The surface this antibody covers is mostly loops, with a little strand and helix at the edges, and it offers acidic, basic and nonpolar side chains as well as exposed backbone. It belongs to a CBS domain-containing protein from Actinomycetota. All structures and binding effects described here are computed, and none has been measured.

The target sequence is MQVRNGMSSVVLTVGPDHTLRDAARQMTNRRVGAAVVLDPDGAGPAIITERDLLLSLAAGEDPDAERVGRHLTSDVVYAAPNWSLEEAAAAMVRGQFRHLIVIDGGSVCGLLSMRDIVRCWTEDGSICDVPEGARFLRTA

The starting antibody Fv is VH: QVQLQESGPGLVAPSQSLSITCTVSGFPVAFYAVNWVRQPPGKGLEWLGMINWAGDTYYNSALKSRLSISKDNSKSQVFLKMNSLHTDDTARYYCARASHYGMAYWGQGTTVTVSS VL: DIVLTQSPASLSASVGETVTITCRASGNIKYRLAWYQQKQGKSPQLLVYYADVLEDGVPSRFSGSGSGTQYSLKINSLQPDDFGSYYCQHLYGGTSTFGGGTKLEIK

Backbone model:
Amino acid sequence: MQVRNGMSSVVLTVGPDHTLRDAARQMTNRRVGAAVVLDPDGAGPAIITERDLLLSLAAGEDPDAERVGRHLTSDVVYAAPNWSLEEAAAAMVRGQFRHLIVIDGGSVCGLLSMRDIVRCWTEDGSICDVPEGARFLRTA
Amino acid sequence: QVQLQESGPGLVAPSQSLSITCTVSGFPVAFYAVNWVRQPPGKGLEWLGMINWAGDTYYNSALKSRLSISKDNSKSQVFLKMNSLHTDDTARYYCARASHYGMAYWGQGTTVTVSS
Amino acid sequence: DIVLTQSPASLSASVGETVTITCRASGNIKYRLAWYQQKQGKSPQLLVYYADVLEDGVPSRFSGSGSGTQYSLKINSLQPDDFGSYYCQHLYGGTSTFGGGTKLEIK
């Protein structure tokens, strides 16, 4: 399977000048753990995640005063839509991150989360890669 | 590990063209903006331009008519060309990868002297 | 193009002192300002971005502040390693410029 098979092509987007409360509300309304941050003055697409919001909360910061641009995820990881879904999952586990921005032809075309990967594997029937021994244990 | 390295001609005659190559490793050039900056001897930093992840180019307005930035994603290279050189173009030329709202990774720079 | 006016152009201070460098923009740049340190013969090093976010590995005695058109870099408790040149840079409107620089000399 490929990244395009699991990615969300309708991506929540916020600007760097939005407050953290605005970002949190939009993420909650869309039931997503991350938003892409697009700013033509920035280096490229960035991301803000639930973890970034949690870190700000833990620091005692005011979510109505803090701006998204101050709280971007430090090391954004990108992928192409034709990359292997298994390699993407492995990269997330190794790097302890849960989201990838998917770029095709110079445009953001999607966002892939660990939740998307799990959904794709459970809904696609490809879960038949489960070892035979494990299959018997599940049905018992 | 992110690395950038500039390669240029060293000495160039006035009125000729300058070509500098930035070779990068540790990141796909298709996903990041790369900036060009120069520094004349004993002077400050001057932004020249950039090519973003989407391939769009932006230039210092005072130099735009003489500058061209391009890239080759498959070779992990970004190119700067400057036409109609003057002795005032003598400088150390850097490429740098932007990271959010700053340039966190710089090459060592390459010195270009414009002299007859 | 936005013009950045950086001041002072040069500054002398002793180890342990606190110094402030300012950067004034000709228009509102909405926090899109970075600060760099450059030691003689070396490439610039990013200190602060988005006005006040400290780059990883930069000592906490460095701090940025400001909004709109007025921005500052503060260095608390100067160390011998802090001497060199400092530059502000904006990244707003698709283009960028650097301030004129501040040469910091340790007495």
């Amino acid at each position: 399977m490929q990244v395009r098979n699991g990615m969300s092509s309708v991506v929540l987007t916020v600007g760097p000048d939005h407050t953290l409360r605005d970002a949190a509300r939009q993420m909650t309304n869309r039931r997503v753990g991350a938003a892409v941050v697009l700013d033509p003055d920035g280096a490229g697409p960035a991301i803000i995640t639930e973890r970034d919001l949690l870190l700000s909360l833990a620091a005692g910061e005011d979510p109505d005063a803090e701006r998204v641009g101050r709280h971007l995820t430090s090391d954004v990881v990108y992928a192409a839509p034709n990359w292997s879904l298994e390699e993407a999952a492995a990269a997330m586990v190794r790097g302890q991150f849960r989201h990838l921005i998917v770029i095709d032809g110079g445009s953001v075309c999607g966002l892939l989360s660990m939740r998307d990967i799990v959904r794709c594997w459970t809904e696609d029937g490809s879960i038949c890669d489960v070892p035979e021994g494990a299959r018997f244990l599940r049905t018992a | 590990q992110v690395q950038l390295q500039e390669s240029g001609p060293g000495l160039v005659a006035p009125s000729q063209s300058l070509s500098i190559t930035c070779t990068v490793s540790g990141f796909p050039v298709a996903f990041y903006a790369v900036n060009w900056v120069r520094q004349p001897p004993g002077k400050g930093l001057e932004w020249l331009g950039m090519i973003n992840w989407a391939g769009d180019t932006y230039y210092n307005s005072a130099l735009k008519s003489r500058l061209s930035i391009s890239k080759d994603n498959s070779k992990s290279q970004v190119f700067l060309k400057m036409n109609s050189l003057h002795t005032d173009d003598t400088a150390r030329y850097y490429c740098a990868r932007a990271s959010h709202y700053g340039m966190a990774y710089w090459g060592q720079g390459t010195t270009v002297t414009v002299s007859s | 193009d936005i013009v950045l006016t950086q001041s002072p152009a040069s500054l002398s201070a002793s180890v342990g002192e606190t110094v402030t460098i300012t950067c004034r923009a000709s228009g509102n740049i909405k926090y899109r300002l970075a600060w760099y340190q450059q030691k003689q013969g070396k490439s610039p090093q990013l200190l602060v971005y988005y006005a006040d976010v400290l780059e990883d590995g930069v000592p906490s005695r460095f701090s940025g502040s400001g909004s709109g058109t007025q921005y500052s870099l503060k260095i608390n408790s100067l160390q011998p390693d802090d001497f060199g040149s400092y530059y502000c840079q904006h990244l707003y409107g698709g283009t960028s410029t650097f301030g004129g620089g501040t040469k910091l000399e340790i007495k």

Heavy-chain residues carry the prefix H:, light-chain residues L:, and target residues no prefix. Numbering runs sequentially along each chain, without an antibody numbering scheme. Each variant is made from the best design so far, called the baseline, and compared with it.

Do H:W53V and H:Y101S together favour predicted binding or disfavour it? They disfavour it strongly, and the baseline stays. In CDR-H2, H:W53 lies across G44, P45, I103, G106 and S107, whereas valine only grazes G106. In CDR-H3, H:Y101 rests on P16, D39 and L72 and hydrogen-bonds to D39, while serine finds no lasting contact. H:F31 also slips off W83. The shorter side chains probably leave target surface uncovered, though their shares of the loss cannot be separated.

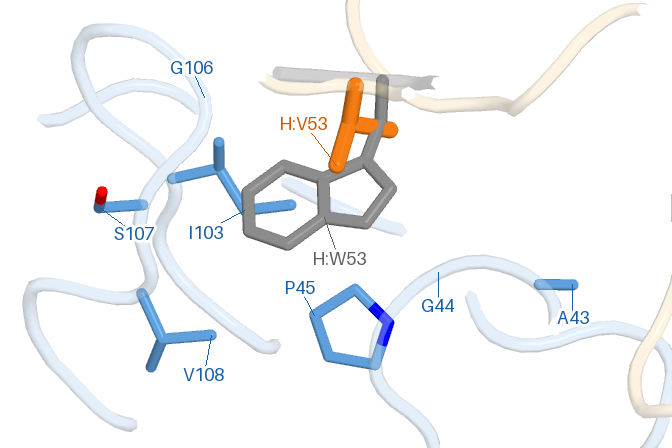
H:W53V beside P45, I103 and G106, with the old side chain in gray, the new one in orange and target residues in blue. Dashes in these pictures mark polar contacts in a single prediction; the description keeps to bonds found in a majority of the models.

Is a variant with H:F31M and H:W53H predicted to bind the target worse? Yes, far worse, so neither edit is kept. H:F31 in CDR-H1 covers Y78, A79, W83 and I103, but methionine holds only Y78. Histidine at H:53 touches G106 and hydrogen-bonds to its backbone, yet gives up the rest of the tryptophan's footprint, including P45 and I103. A new polar bond seems a poor trade for so much nonpolar contact.

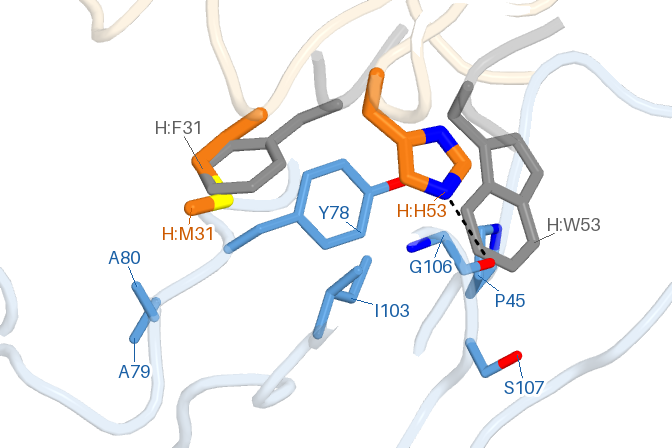
H:F31M and H:W53H with P45, Y78, A79, I103 and G106.

Are L:R32N and L:G94R likely to strengthen binding? No, they are predicted to weaken it greatly and are dropped. In the baseline, L:R32 in CDR-L1 forms salt bridges with D17 and D39, and the backbone of L:G94 in CDR-L3 hydrogen-bonds to D41. The variant cannot be placed reliably on the target, so its contacts are unknown. Removing a positive charge from between the aspartates is a plausible cause, but so is replacing a flexible glycine with bulky arginine.

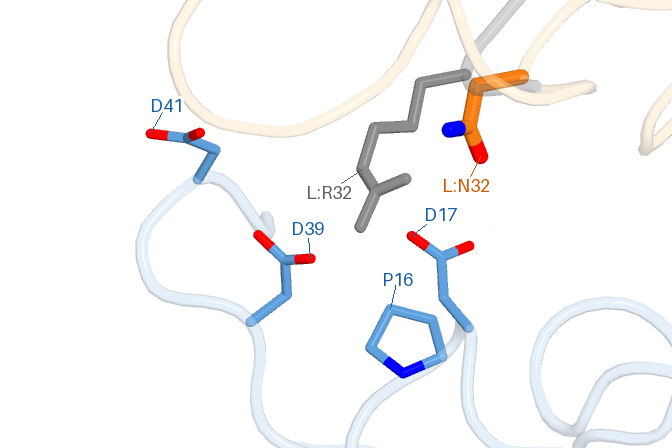
L:R32N with D17, D39 and D41.

In the computational model, do H:S99D and L:G93Q tighten or loosen the complex? They tighten it, and this variant becomes the baseline. H:99 in CDR-H3 merely brushes A43 as either residue, and L:93 in CDR-L3 keeps its backbone hydrogen bond to D41. Nearby, L:L91 settles against D41, while H:Y32 loses its hydrogen bond to the V76 backbone. These small shifts do not clearly explain the gain.

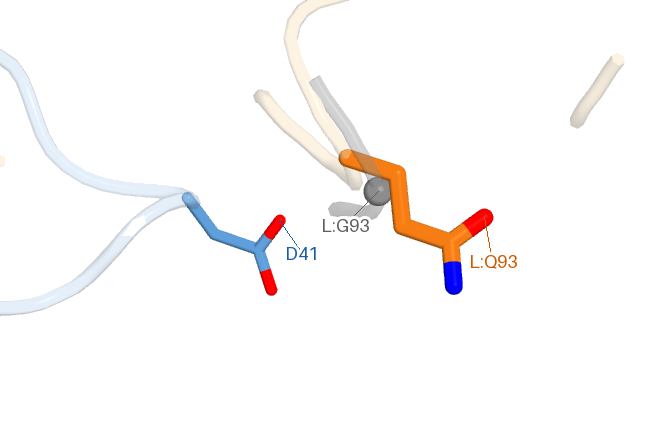
L:G93Q beside D41.

Do L:Y50F and L:D52N strengthen the antibody's modelled hold on the target? No, it stays roughly where it was, and so does the baseline. Both positions lie in CDR-L2. Phenylalanine keeps the tyrosine's contact with G69 and R70 and adds P16. At L:52, a salt bridge to R70 becomes a hydrogen bond. Neither the hydroxyl nor the negative charge appears essential, although opposing effects could cancel.

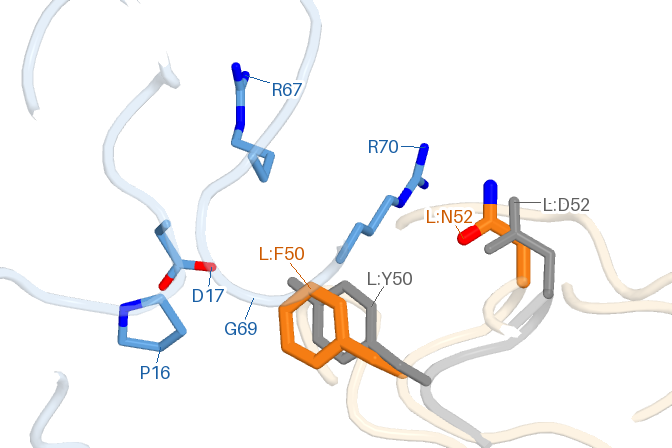
L:Y50F and L:D52N with P16, G69 and R70.

Does pairing H:P28F with L:L91F favour or disfavour computed binding? It favours it, and both edits join the baseline. The proline in CDR-H1 has no stable contact, but phenylalanine reaches W83, extending the aromatic contact beside H:F31. In CDR-L3, leucine lies against D41 and G42, whereas phenylalanine hardly meets D41. The new contact with W83 is the more natural explanation, though neither edit is tested alone.

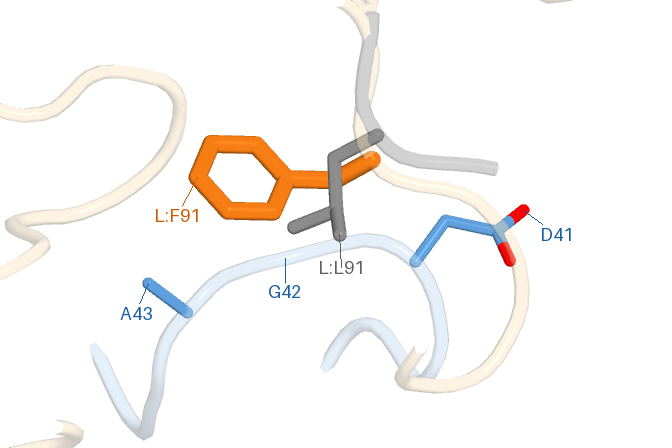
L:L91F with D41, G42 and A43.

Is the variant carrying H:Y101S and L:G94D expected to bind worse? Yes, worse, and it is set aside. Serine again loses the tyrosine's hydrogen bond to D39, along with its packing, here against D39, G42 and L72. L:G94 only skims P40, but aspartate puts a negative charge close to D41, where repulsion is likely. L:R32 also loses a salt bridge it makes to D41 in this baseline. New contacts from H:W53 to V108 and from L:Y50 to P16 and D17 apparently fail to compensate.

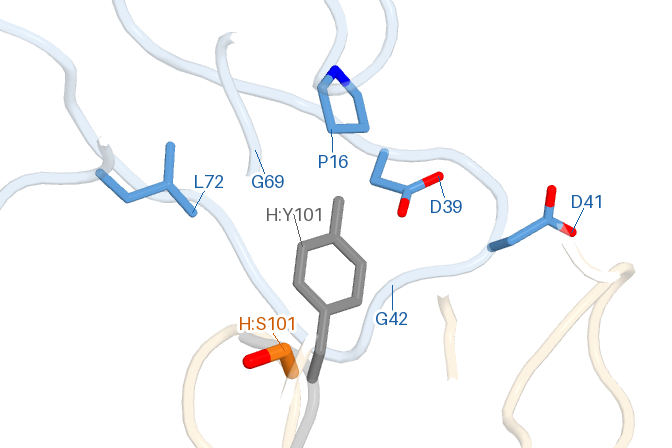
H:Y101S with D39, G42 and L72.

Are H:Y32G and L:Q93E likely to improve binding? No, the prediction is weaker binding, and the baseline stands. H:Y32 in CDR-H1 leans on Y78, and glycine has no side chain to do so. Glutamate at L:93 preserves the backbone hydrogen bond to D41 but brings negative charge to an already acidic loop. Either change could account for the decline.

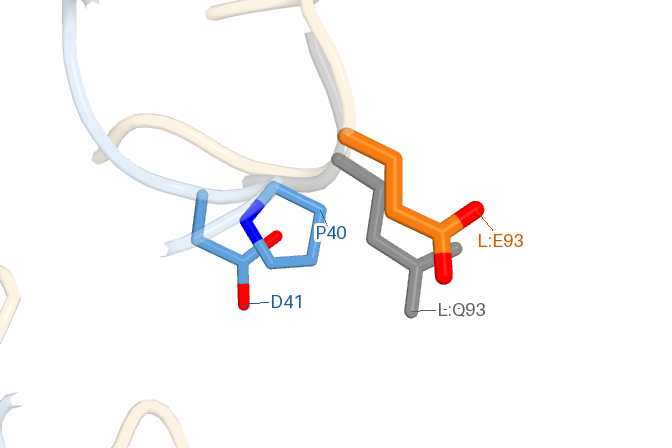
L:Q93E with P40 and D41.

Do H:W53L and L:K30R tighten or loosen the modelled complex? They tighten it and are carried forward. Leucine gives up the tryptophan's contacts with A43 and G44 but retains P45, I103 and G106. Valine and histidine both lost P45 and I103, which suggests that reaching these matters more than having a large ring. In CDR-L1, the lysine scarcely meets D17, while arginine forms a salt bridge with it, although L:R32 loses its bridge to D41. The credit belongs to the pair.

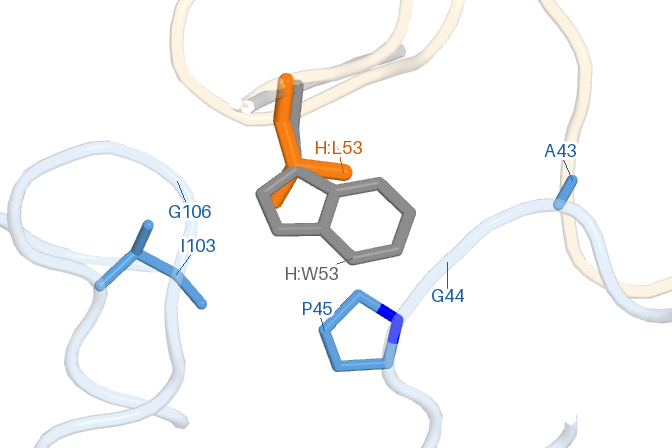
H:W53L with P45, I103 and G106.

Do L:Y50F and L:Y92N give a stronger predicted grip? No, it is about the same, and they are not adopted. Without its hydroxyl, L:50 cannot hydrogen-bond to the P16 backbone, but the ring rests on P16, G69 and R70. L:92 in CDR-L3 is at the fringe of D41 before and after. As in the earlier L:Y50F variant, the ring seems to be enough.

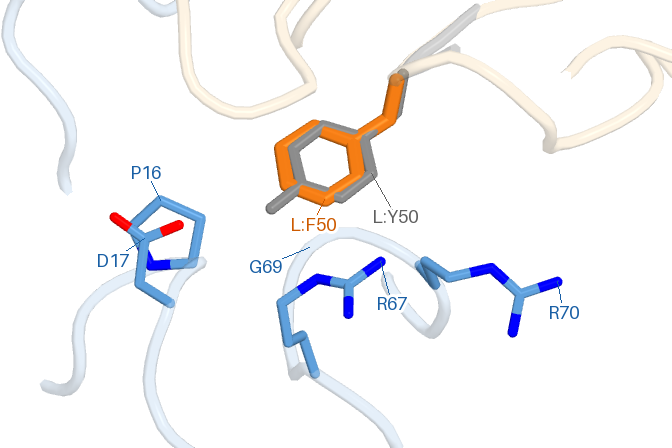
L:Y50F with P16, G69 and R70.

Do H:L53I and L:Y92Q favour binding in the model or disfavour it? Neither, it seems, so the baseline is unchanged. Isoleucine covers P45, I103 and G106 just as leucine does, and glutamine at L:92 is as marginal to D41 as tyrosine. The H:53 pocket appears to accept either branched shape at this size.

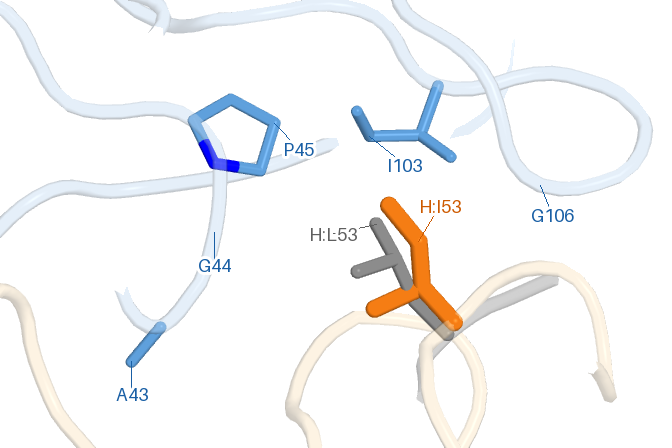
H:L53I with P45, I103 and G106.

Is a variant with H:A54G and L:R30N predicted to bind worse? No, about equally, and the baseline remains. Alanine in CDR-H2 sits against G106, while glycine only brushes G105 and G106. Asparagine at L:30 swaps the salt bridge with D17 for a hydrogen bond, and H:H100 loses its bond to the T73 backbone. A neutral polar partner may therefore serve D17 well enough, which cautions against crediting the earlier gain to the arginine's charge.

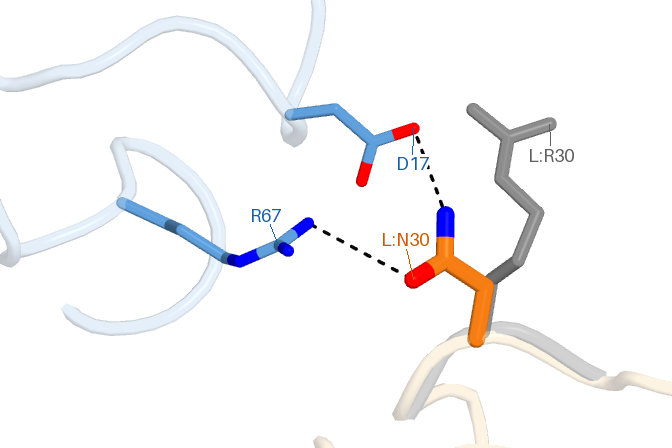
L:R30N with D17 and R67.

Are L:D52P and L:Y92K likely to strengthen binding? No, the computed effect is about neutral, and neither is retained. Proline still lies against R70 but cannot form the salt bridge, further evidence that this charge pair is dispensable. Lysine at L:92 makes no salt bridge with D41 and stays peripheral. Elsewhere, L:Y31 leaves R67 and H:H100 loses its T73 bond, with no evident net cost.

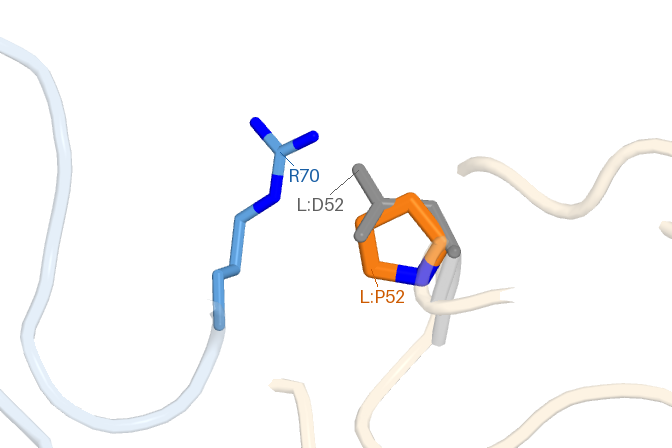
L:D52P beside R70.

In the model, do H:A33T and L:F91Y tighten or loosen the complex? Neither, as predicted binding is about the same, and the baseline holds. Alanine in CDR-H1 is only just in reach of A43, whereas threonine presses against it and hydrogen-bonds to its backbone. L:91 still hardly touches D41. L:R32 regains its bridge to D41, but H:H100 loses its T73 bond, so gains and losses may offset each other.

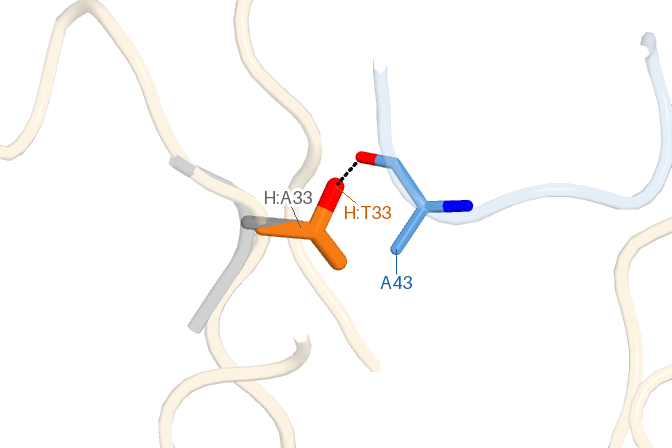
H:A33T beside A43.

The best design overall carries H:P28F, H:W53L, H:S99D, L:K30R, L:L91F and L:G93Q. It is predicted to bind far better than the starting antibody, with a confidently modelled interface.

Its sequence is VH: QVQLQESGPGLVAPSQSLSITCTVSGFFVAFYAVNWVRQPPGKGLEWLGMINLAGDTYYNSALKSRLSISKDNSKSQVFLKMNSLHTDDTARYYCARADHYGMAYWGQGTTVTVSS VL: DIVLTQSPASLSASVGETVTITCRASGNIRYRLAWYQQKQGKSPQLLVYYADVLEDGVPSRFSGSGSGTQYSLKINSLQPDDFGSYYCQHFYQGTSTFGGGTKLEIK

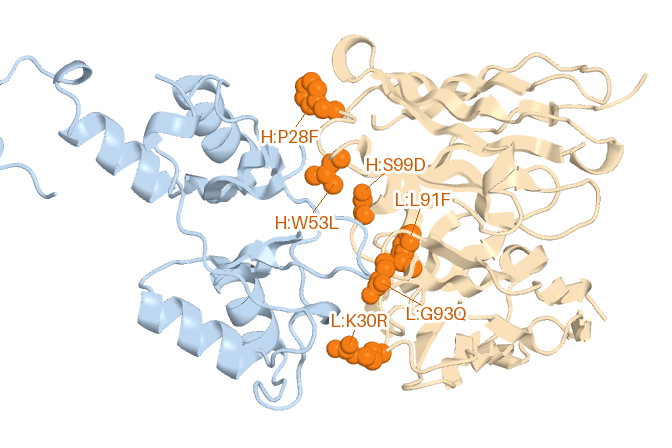
The whole final complex, with the target in pale blue, the binder in pale orange and side chains that differ from the start as orange spheres.

With the caveat that all edits come in pairs, the predictions favour aromatic side chains at H:28, H:31 and H:32 over the patch around Y78 and W83, and leucine or isoleucine at H:53 to reach P45 and I103. They favour keeping H:Y101 against D39 and L72. Its neighbour H:H100, never edited, hydrogen-bonds to the A43 backbone.

On the acidic side, they favour L:R32 between D17 and D39, arginine or asparagine at L:30 facing D17, and a CDR-L3 backbone that can bond to D41. Around R70, a ring at L:50 appears sufficient, with or without its hydroxyl, while L:52 and L:92 tolerate varied side chains. The predictions argue against shrinking H:32 or H:101, against side chains at H:53 that miss P45 and I103, and against arginine at L:94 in place of L:R32 or acidic residues at L:93 and L:94, next to D41.